Designing a minibinder for a VapC toxin

This site asked a binder to cover exposed hydrophobic side chains while also accommodating charged residues and a loop with open backbone hydrogen-bonding groups. It lay on a bacterial VapC family toxin from a type II toxin-antitoxin system. Every structure and binding outcome here was computed, and none was measured.

The target sequence: MMILIDSNIIIYAASGKFPALVEWMAEQNLAVSAISVLEVLGYHKLHISEKKELENLFAQITVLYPGAEVFRLAIKLRQERRISIGDALIAATALNETIALATHNTVDFSWINGLEIIDPLKHEAH

The starting minibinder, 63 residues long: MKKFTNKQKKKLMKIAEEFFFKAYQALFELEEELGEENKELYEKLKKEIEKLSQETFKFIFEN

Predicted starting complex, target first:
């Protein structure tokens, strides 16, 4: 089963502070939106070694580009609540692919009907 | 030879998101106004816009 990860999950994985998250990610079939990749790689505080590690990670993950139906869903979401275009496109990508969204920011997406949300940081060591 | 920086790519991606969001809004509003006689031509236009948007996002991502 494919799971869409958001920008913050990628940042947390690259930080080295969340080994259980990295193990979880290695067990999953992951996808990422091109929007999320550029958000992370354009983050102004990335160290060069983190950037290289992230680029290698993205080479192993399916990158999705938003098409017409993703935009249709995103437009509908923005009509329902104030949500950024980026976040609407991420949620719409998960909806369009009929896959779960992995995010730590579950409150921002929980209002979206039909979207399965996973918080992989809740699986930290126990 | 000279690629965009990741900061430039982020800015370009935000511009593309806003641009294509508005383009698709207009396209889907037009869809609601069309009769059956226009549907084939509309689908061709939609396909061209989708191709352009997908190529644009991919170009920014890759360069």
């Amino acid at each position: 089963m494919m799971i869409l990860i958001d920008s913050n999950i990628i940042i947390y994985a690259a930080s080295g502070k969340f080994p259980a998250l990295v193990e979880w990610m290695a067990e999953q079939n992951l996808a990422v939106s091109a929007i999320s990749v550029l958000e992370v790689l354009g983050y102004h505080k990335l160290h060069i070694s983190e950037k290289k590690e992230l680029e290698n990670l993205f080479a192993q993950i399916t990158v999705l580009y938003p098409g017409a139906e993703v935009f249709r869903l995103a437009i509908k979401l923005r009509q329902e609540r104030r949500i950024s275009i980026g976040d609407a496109l991420i949620a719409a990508t998960a909806l369009n692919e009929t896959i779960a969204l992995a995010t730590h920011n579950t409150v921002d997406f929980s209002w979206i009907n039909g979207l399965e949300i996973i918080d992989p940081l809740k699986h930290e060591a126990h | 030879m000279k690629k965009f920086t990741n900061k430039q790519k982020k800015k370009l991606m935000k511009i593309a998101e806003e641009f294509f969001f508005k383009a698709y809004q207009a396209l889907f509003e037009l869809e609601e106004e069309l009769g059956e006689e226009n549907k084939e031509l509309y689908e061709k236009l939609k396909k061209e816009i989708e191709k352009l948007s997908q190529e644009t996002f991919k170009f920014i991502f890759e360069n």

The binder met the target with two helices. The first ran from target Leu38 and Leu41 past Phe71 to Arg72 and Ile75, and the second lay along the target loop formed by Tyr65, Pro66 and Gly67. All mutations were in the binder, and each mutant was compared with the parent sequence, meaning the best design up to that point.

The first mutant had isoleucine in place of Phe28, and computed binding went down. This first-helix ring had covered target Ala68, Arg72 and Ile75, whereas isoleucine reached only the latter two. Binder Lys46 also lost its salt bridge to target Glu69, and binder Glu50 its hydrogen bond to the Ala68 backbone, so the ring may have helped seat both helices.

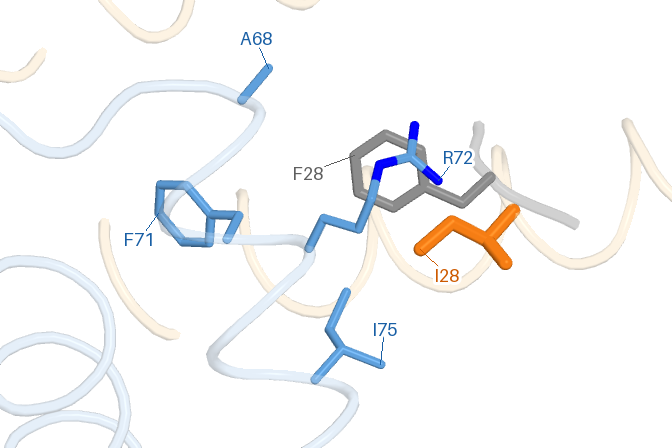
Isoleucine (orange) in place of Phe28 (gray), with target Ala68, Phe71, Arg72 and Ile75 in blue. Only one of the repeated predictions is pictured each time, with dashes for its possible hydrogen bonds; the text counts only contacts that most of the models share.

With valine in place of Phe61, predicted affinity was higher. Near the end of the second helix, phenylalanine had touched target Ala34, Val37, Leu38, Val63 and Tyr65. Valine kept only Leu38 and Tyr65, while binder Met13 gained target Ile35. Perhaps the ring had been too bulky for the helices to settle well. This mutant became the parent sequence.

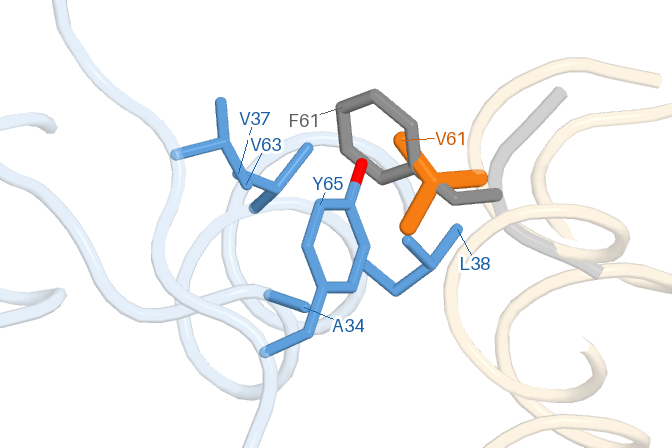
Valine in place of Phe61, beside target Ala34, Val37, Leu38, Val63 and Tyr65.

Tyrosine in place of Phe21, together with aspartate in place of Glu50, was predicted to be damaging. On the first helix, tyrosine added a hydrogen bond to target Arg78 but gave up Ala74. On the second, aspartate still bonded to the target Ala68 backbone but no longer packed against Gly67 or Ala68. Either mutation could have been responsible, and neither was kept.

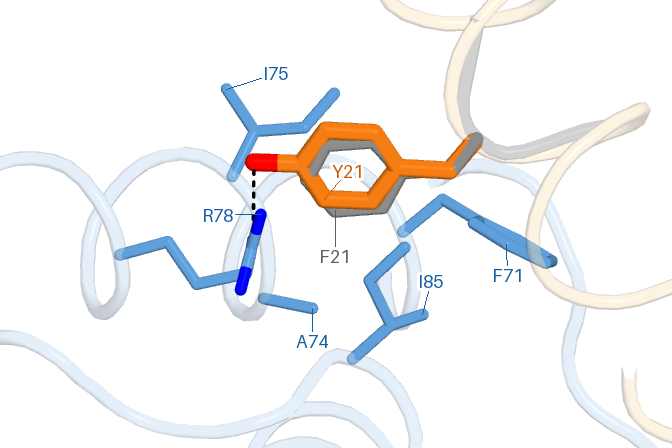
Tyrosine in place of Phe21, among target Phe71, Ala74, Ile75, Arg78 and Ile85.

Taken alone, aspartate in place of Glu50 had a negative predicted effect. The shorter acid held on to target Ala68, hydrogen bond included, but lost Gly67, and binder Gln54 lost its bond to the target Tyr65 backbone. A new bond from binder Ser53 to target Pro66 apparently did not compensate. Aspartate could thus have accounted for the preceding result, leaving tyrosine's role unsettled.

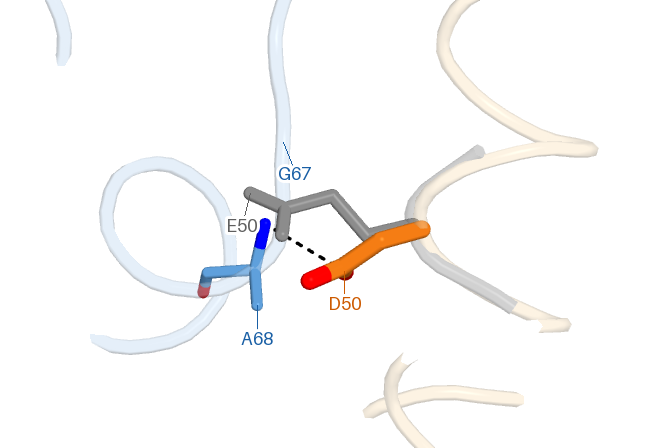
Aspartate in place of Glu50, next to target Gly67 and Ala68.

Tryptophan in place of Glu50 sent computed binding sharply down. The indole touched target Gly67 but lacked glutamate's hydrogen bond to the Ala68 backbone, and binder Gln54 lost its bond to target Tyr65. So large a ring probably fitted poorly against backbone that needed a polar partner.

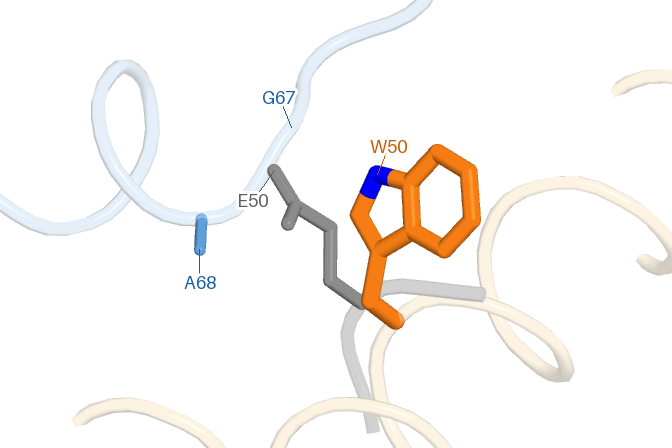
Tryptophan in place of Glu50, with target Gly67 and Ala68.

For lysine in place of Tyr24, predicted affinity was much lower. Tyrosine had rested on target Ala68 and Phe71 from the middle of the first helix. Lysine found no lasting contact, and the binder adopted a different orientation, suggesting that the ring had been an anchor that a flexible, charged chain could not replace.

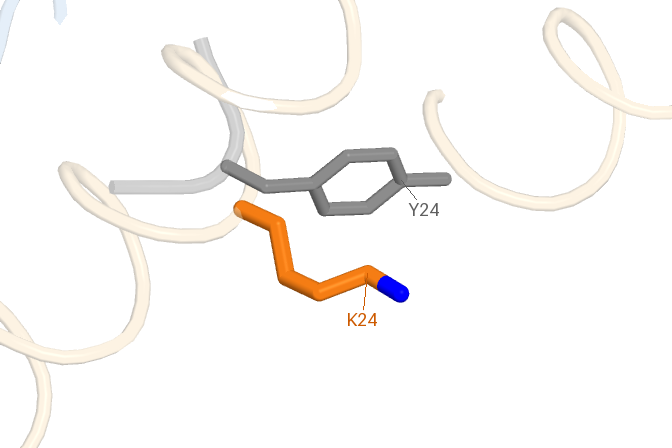
Lysine in place of Tyr24, with the earlier binder superimposed on the new pose.

The next mutant combined histidine in place of Met13 with aspartate in place of Glu50, and the predicted effect was strongly negative. On the first helix, histidine retained methionine's contacts with target Ile35 and Leu38 but lost Ala34, while aspartate kept only its backbone bond to Ala68. Aspartate alone had cost less, so a rigid, polar ring on this hydrophobic patch probably added to the harm.

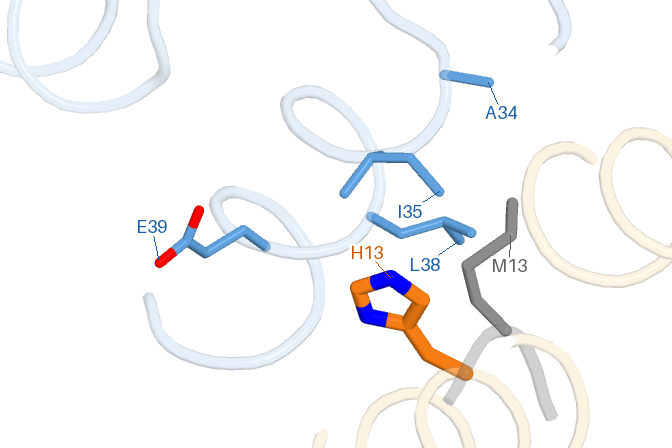
Histidine in place of Met13, near target Ala34, Ile35, Leu38 and Glu39.

Asparagine in place of Glu62 was predicted to be tolerated, with no clear gain. Both side chains merely grazed target Tyr65 from the binder's C-terminal end, which suggested a peripheral position. The parent sequence kept its glutamate.

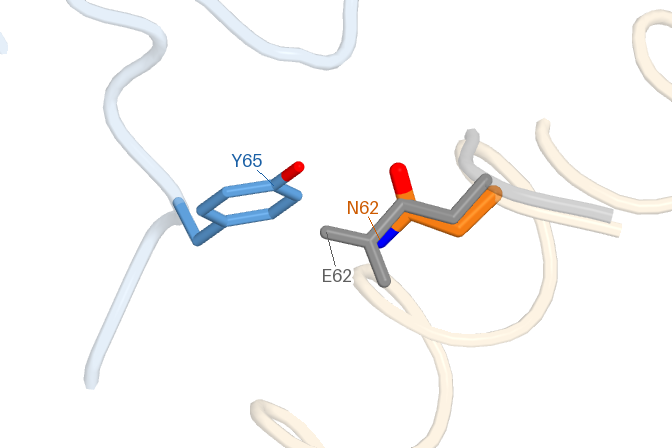
Asparagine in place of Glu62, beside target Tyr65.

With glycine in place of Met13, computed binding went up. Methionine had lain against target Ala34, Ile35 and Leu38, whereas glycine scarcely reached Leu38. However, binder Glu17 traded target Ile35 for Ile85 and a hydrogen bond to the Gly86 backbone, and binder Phe57 picked up Ile35. Glycine usually destabilizes helices, but removing bulk here may have let other residues fit better. The mutation was carried forward.

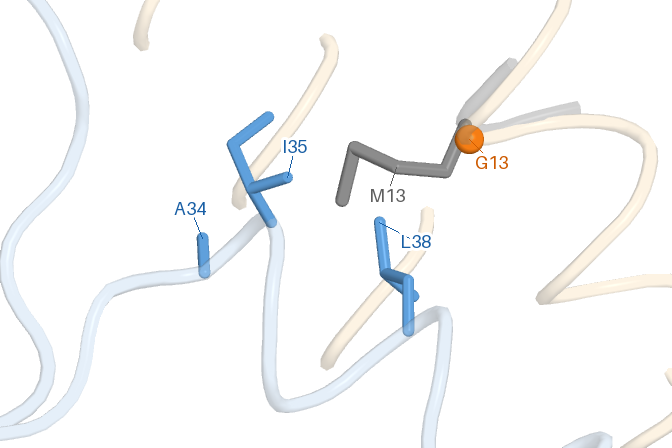
Glycine in place of Met13, facing target Ala34, Ile35 and Leu38.

Isoleucine in place of Glu31, paired with threonine in place of Ile60, was predicted to be severely damaging. Glu31 on the first helix had formed a salt bridge with target Arg72, and Ile60 on the second had touched target Leu38. The mutant could not be placed reliably on the target, so its contacts were unknown. Losing the charge, the hydrophobic side chain or both could have mattered.

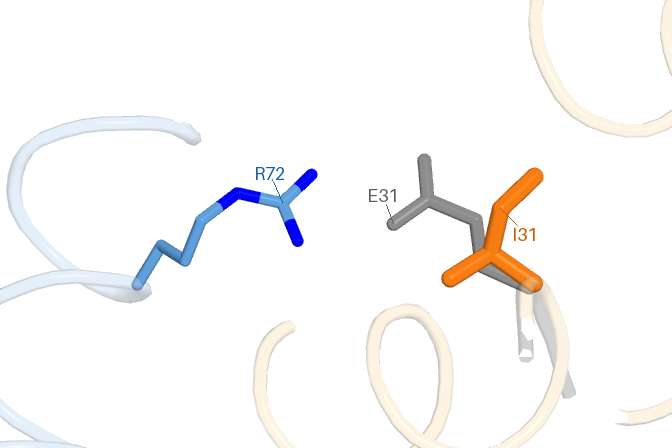
Isoleucine in place of Glu31, with the mutant overlaid on the earlier pose near target Arg72.

Glutamate in place of Lys46 lowered predicted affinity. This second-helix lysine had sat near the like charge of target Arg72. Glutamate formed a salt bridge with that arginine but also lay close to target Glu69, and binder Phe28 lost target Ala68. Reversing the charge seemed to exchange one repulsion for another.

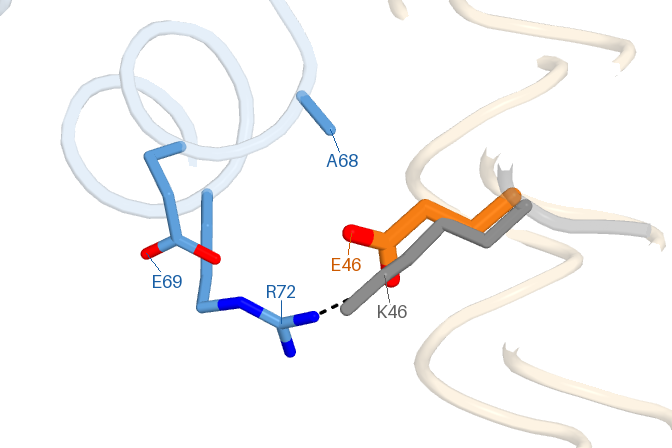
Glutamate in place of Lys46, with target Ala68, Glu69 and Arg72.

When glutamate stood in place of Phe28, computed binding went down. Of the ring's target partners, Ala68, Arg72 and Ile75, only Ile75 remained. The new acid did not pair with Arg72, and binder Glu31 lost its own salt bridge there. As with isoleucine, the broad aromatic face appeared hard to replace.

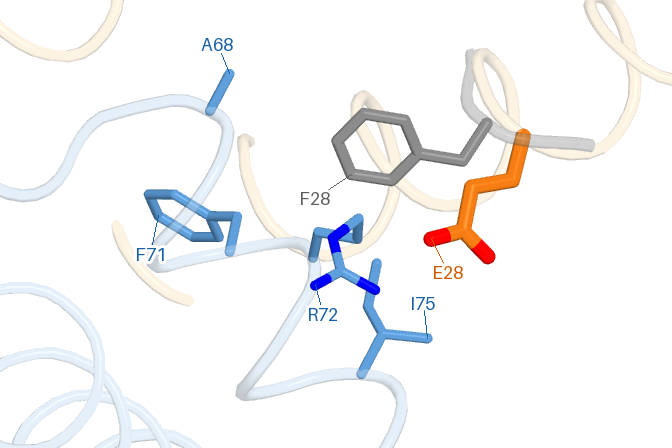
Glutamate in place of Phe28, near target Ala68, Phe71, Arg72 and Ile75.

Histidine in place of Glu50 left predicted affinity about the same and was not adopted. Like glutamate, it touched target Gly67 and hydrogen bonded to the Ala68 backbone, though it no longer packed against Ala68. A negative charge therefore seemed unnecessary here.

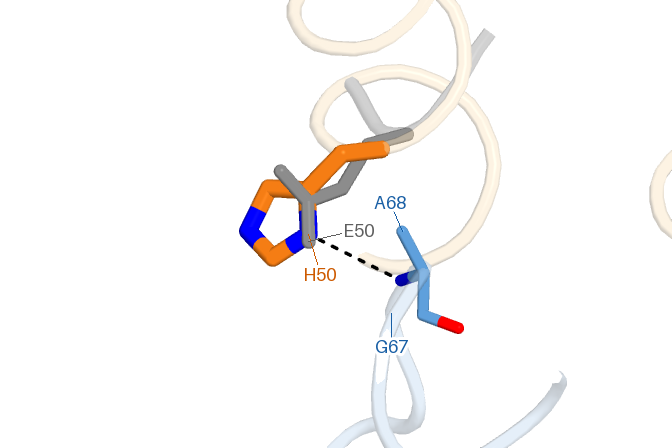
Histidine in place of Glu50, beside target Gly67 and Ala68.

A mutant with tryptophan in place of Phe57 and leucine in place of Val61 had lower predicted affinity. Both mutations enlarged the second helix's binding face. Tryptophan gained target Leu38 but lost Phe71, leucine added target Ala34, and binder Glu50 stopped packing against target Gly67 and Ala68. The extra bulk may have shifted the helix along the loop, although neither mutation was tested alone.

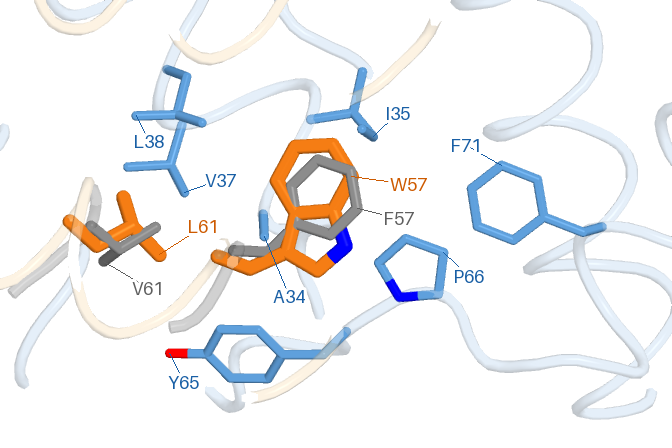
Tryptophan in place of Phe57 and leucine in place of Val61, with target residues including Ala34, Leu38, Tyr65 and Phe71.

Arginine in place of Lys10 made little difference to computed binding. Early in the first helix, it preserved lysine's contacts with target Glu39 and Gly42 and added Leu38. The two long, positive side chains seemed interchangeable, and lysine stayed.

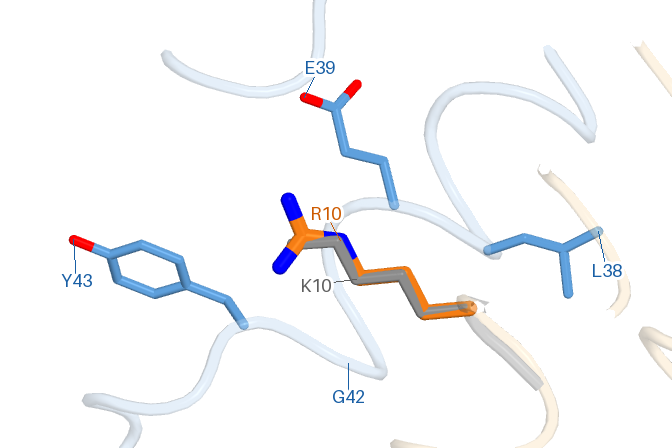
Arginine in place of Lys10, near target Leu38, Glu39, Gly42 and Tyr43.

Phenylalanine in place of Tyr24, along with serine in place of Glu50, was predicted to be advantageous. Phenylalanine covered target Ala68 and Phe71 as tyrosine had, and serine reproduced glutamate's packing against Gly67 and Ala68 and its backbone hydrogen bond. Binder Ser53 gained a bond to the target Pro66 backbone, but that had also appeared in the aspartate mutants, so the contacts did not fully explain the gain. Both mutations entered the parent sequence, their separate contributions unknown.

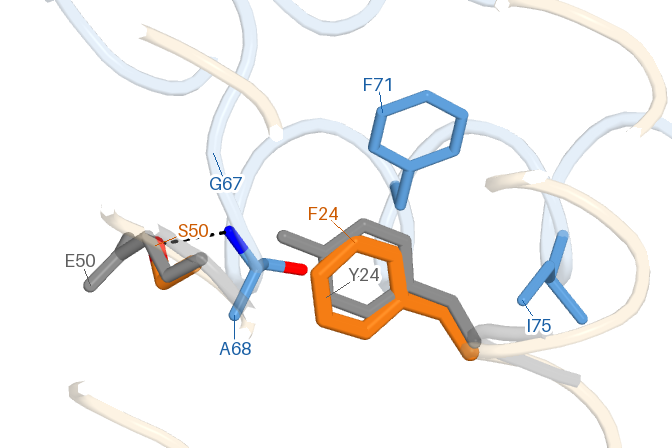
Phenylalanine in place of Tyr24 and serine in place of Glu50, with target Gly67, Ala68, Phe71 and Ile75.

The predicted effect of lysine in place of Gln54 was roughly neutral. Lysine still lay along target Tyr65, Pro66 and Gly67 but lacked glutamine's hydrogen bond to the Tyr65 backbone. That bond seemed dispensable in this setting, though glutamine was retained.

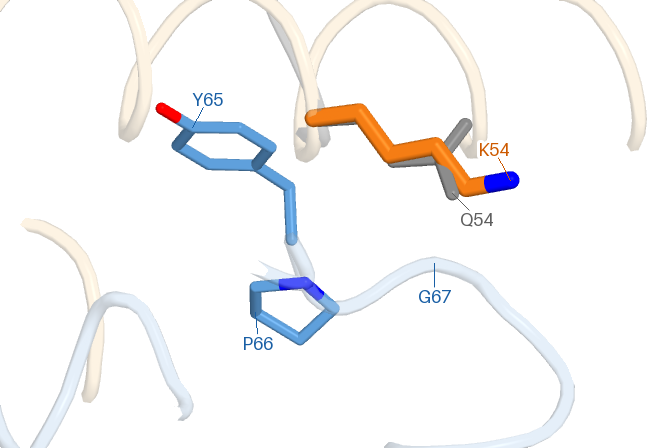
Lysine in place of Gln54, along target Tyr65, Pro66 and Gly67.

With leucine in place of Phe21, computed binding held about steady. Leucine kept target Phe71, Ile75 and Ile85 while losing Arg78, which suggested that hydrophobic character mattered more here than an aromatic ring. The parent sequence stayed as it was.

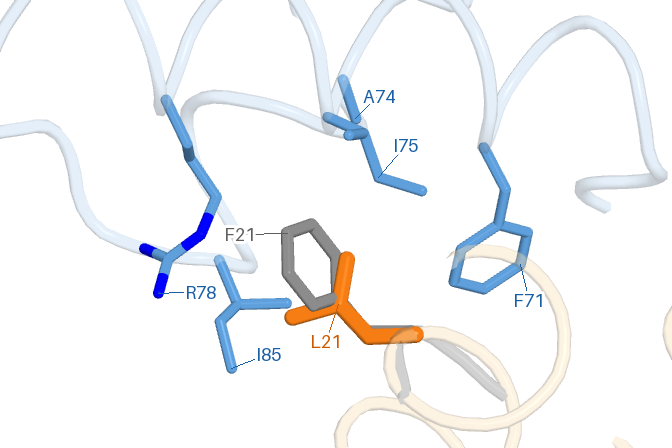
Leucine in place of Phe21, among target Phe71, Ala74, Ile75, Arg78 and Ile85.

The best design overall carried glycine in place of Met13, phenylalanine in place of Tyr24, serine in place of Glu50 and valine in place of Phe61. Its predicted binding was far better than that of the starting design, and its interface was modelled with confidence.

The final sequence: MKKFTNKQKKKLGKIAEEFFFKAFQALFELEEELGEENKELYEKLKKEISKLSQETFKFIVEN

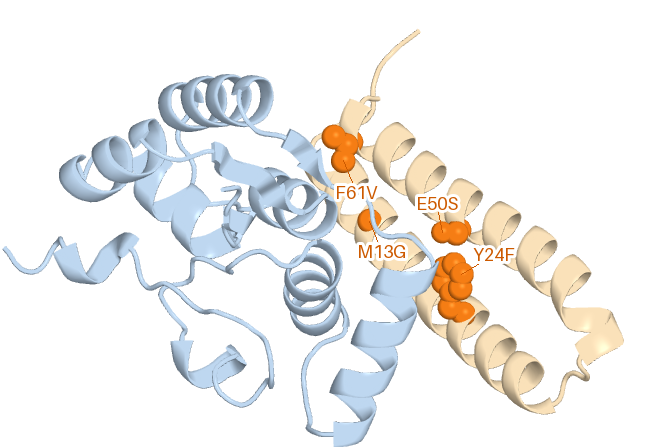
The final complex, with the target pale blue, the binder pale orange and side chains that differ from the start as orange spheres.

Taken together, the predictions favored a hydrophobic first-helix face, with binder positions 20, 21, 24 and 28 covering the patch around target Ala68, Phe71 and Ile75. Aromatic rings were preferred at 24 and 28, while 21 also accepted leucine. Beside that patch, the best model paired binder Glu31 with target Arg72 and binder Lys46 with target Glu69. On the second helix, the predictions favored a polar residue at 50 that both touched target Gly67 and bonded to the Ala68 backbone, as serine did, and the best model kept binder Phe57 against target Phe71 and binder Ile60 against target Leu38.

Around target Ala34 and Leu38, smaller residues were favored, namely glycine at binder position 13 and valine at 61. The predictions argued against lysine at 24, isoleucine or glutamate at 28, glutamate at 46, and aspartate or tryptophan at 50. They also disfavored enlarging 57 and 61 together, or removing both the acid at 31 and the hydrophobic side chain at 60.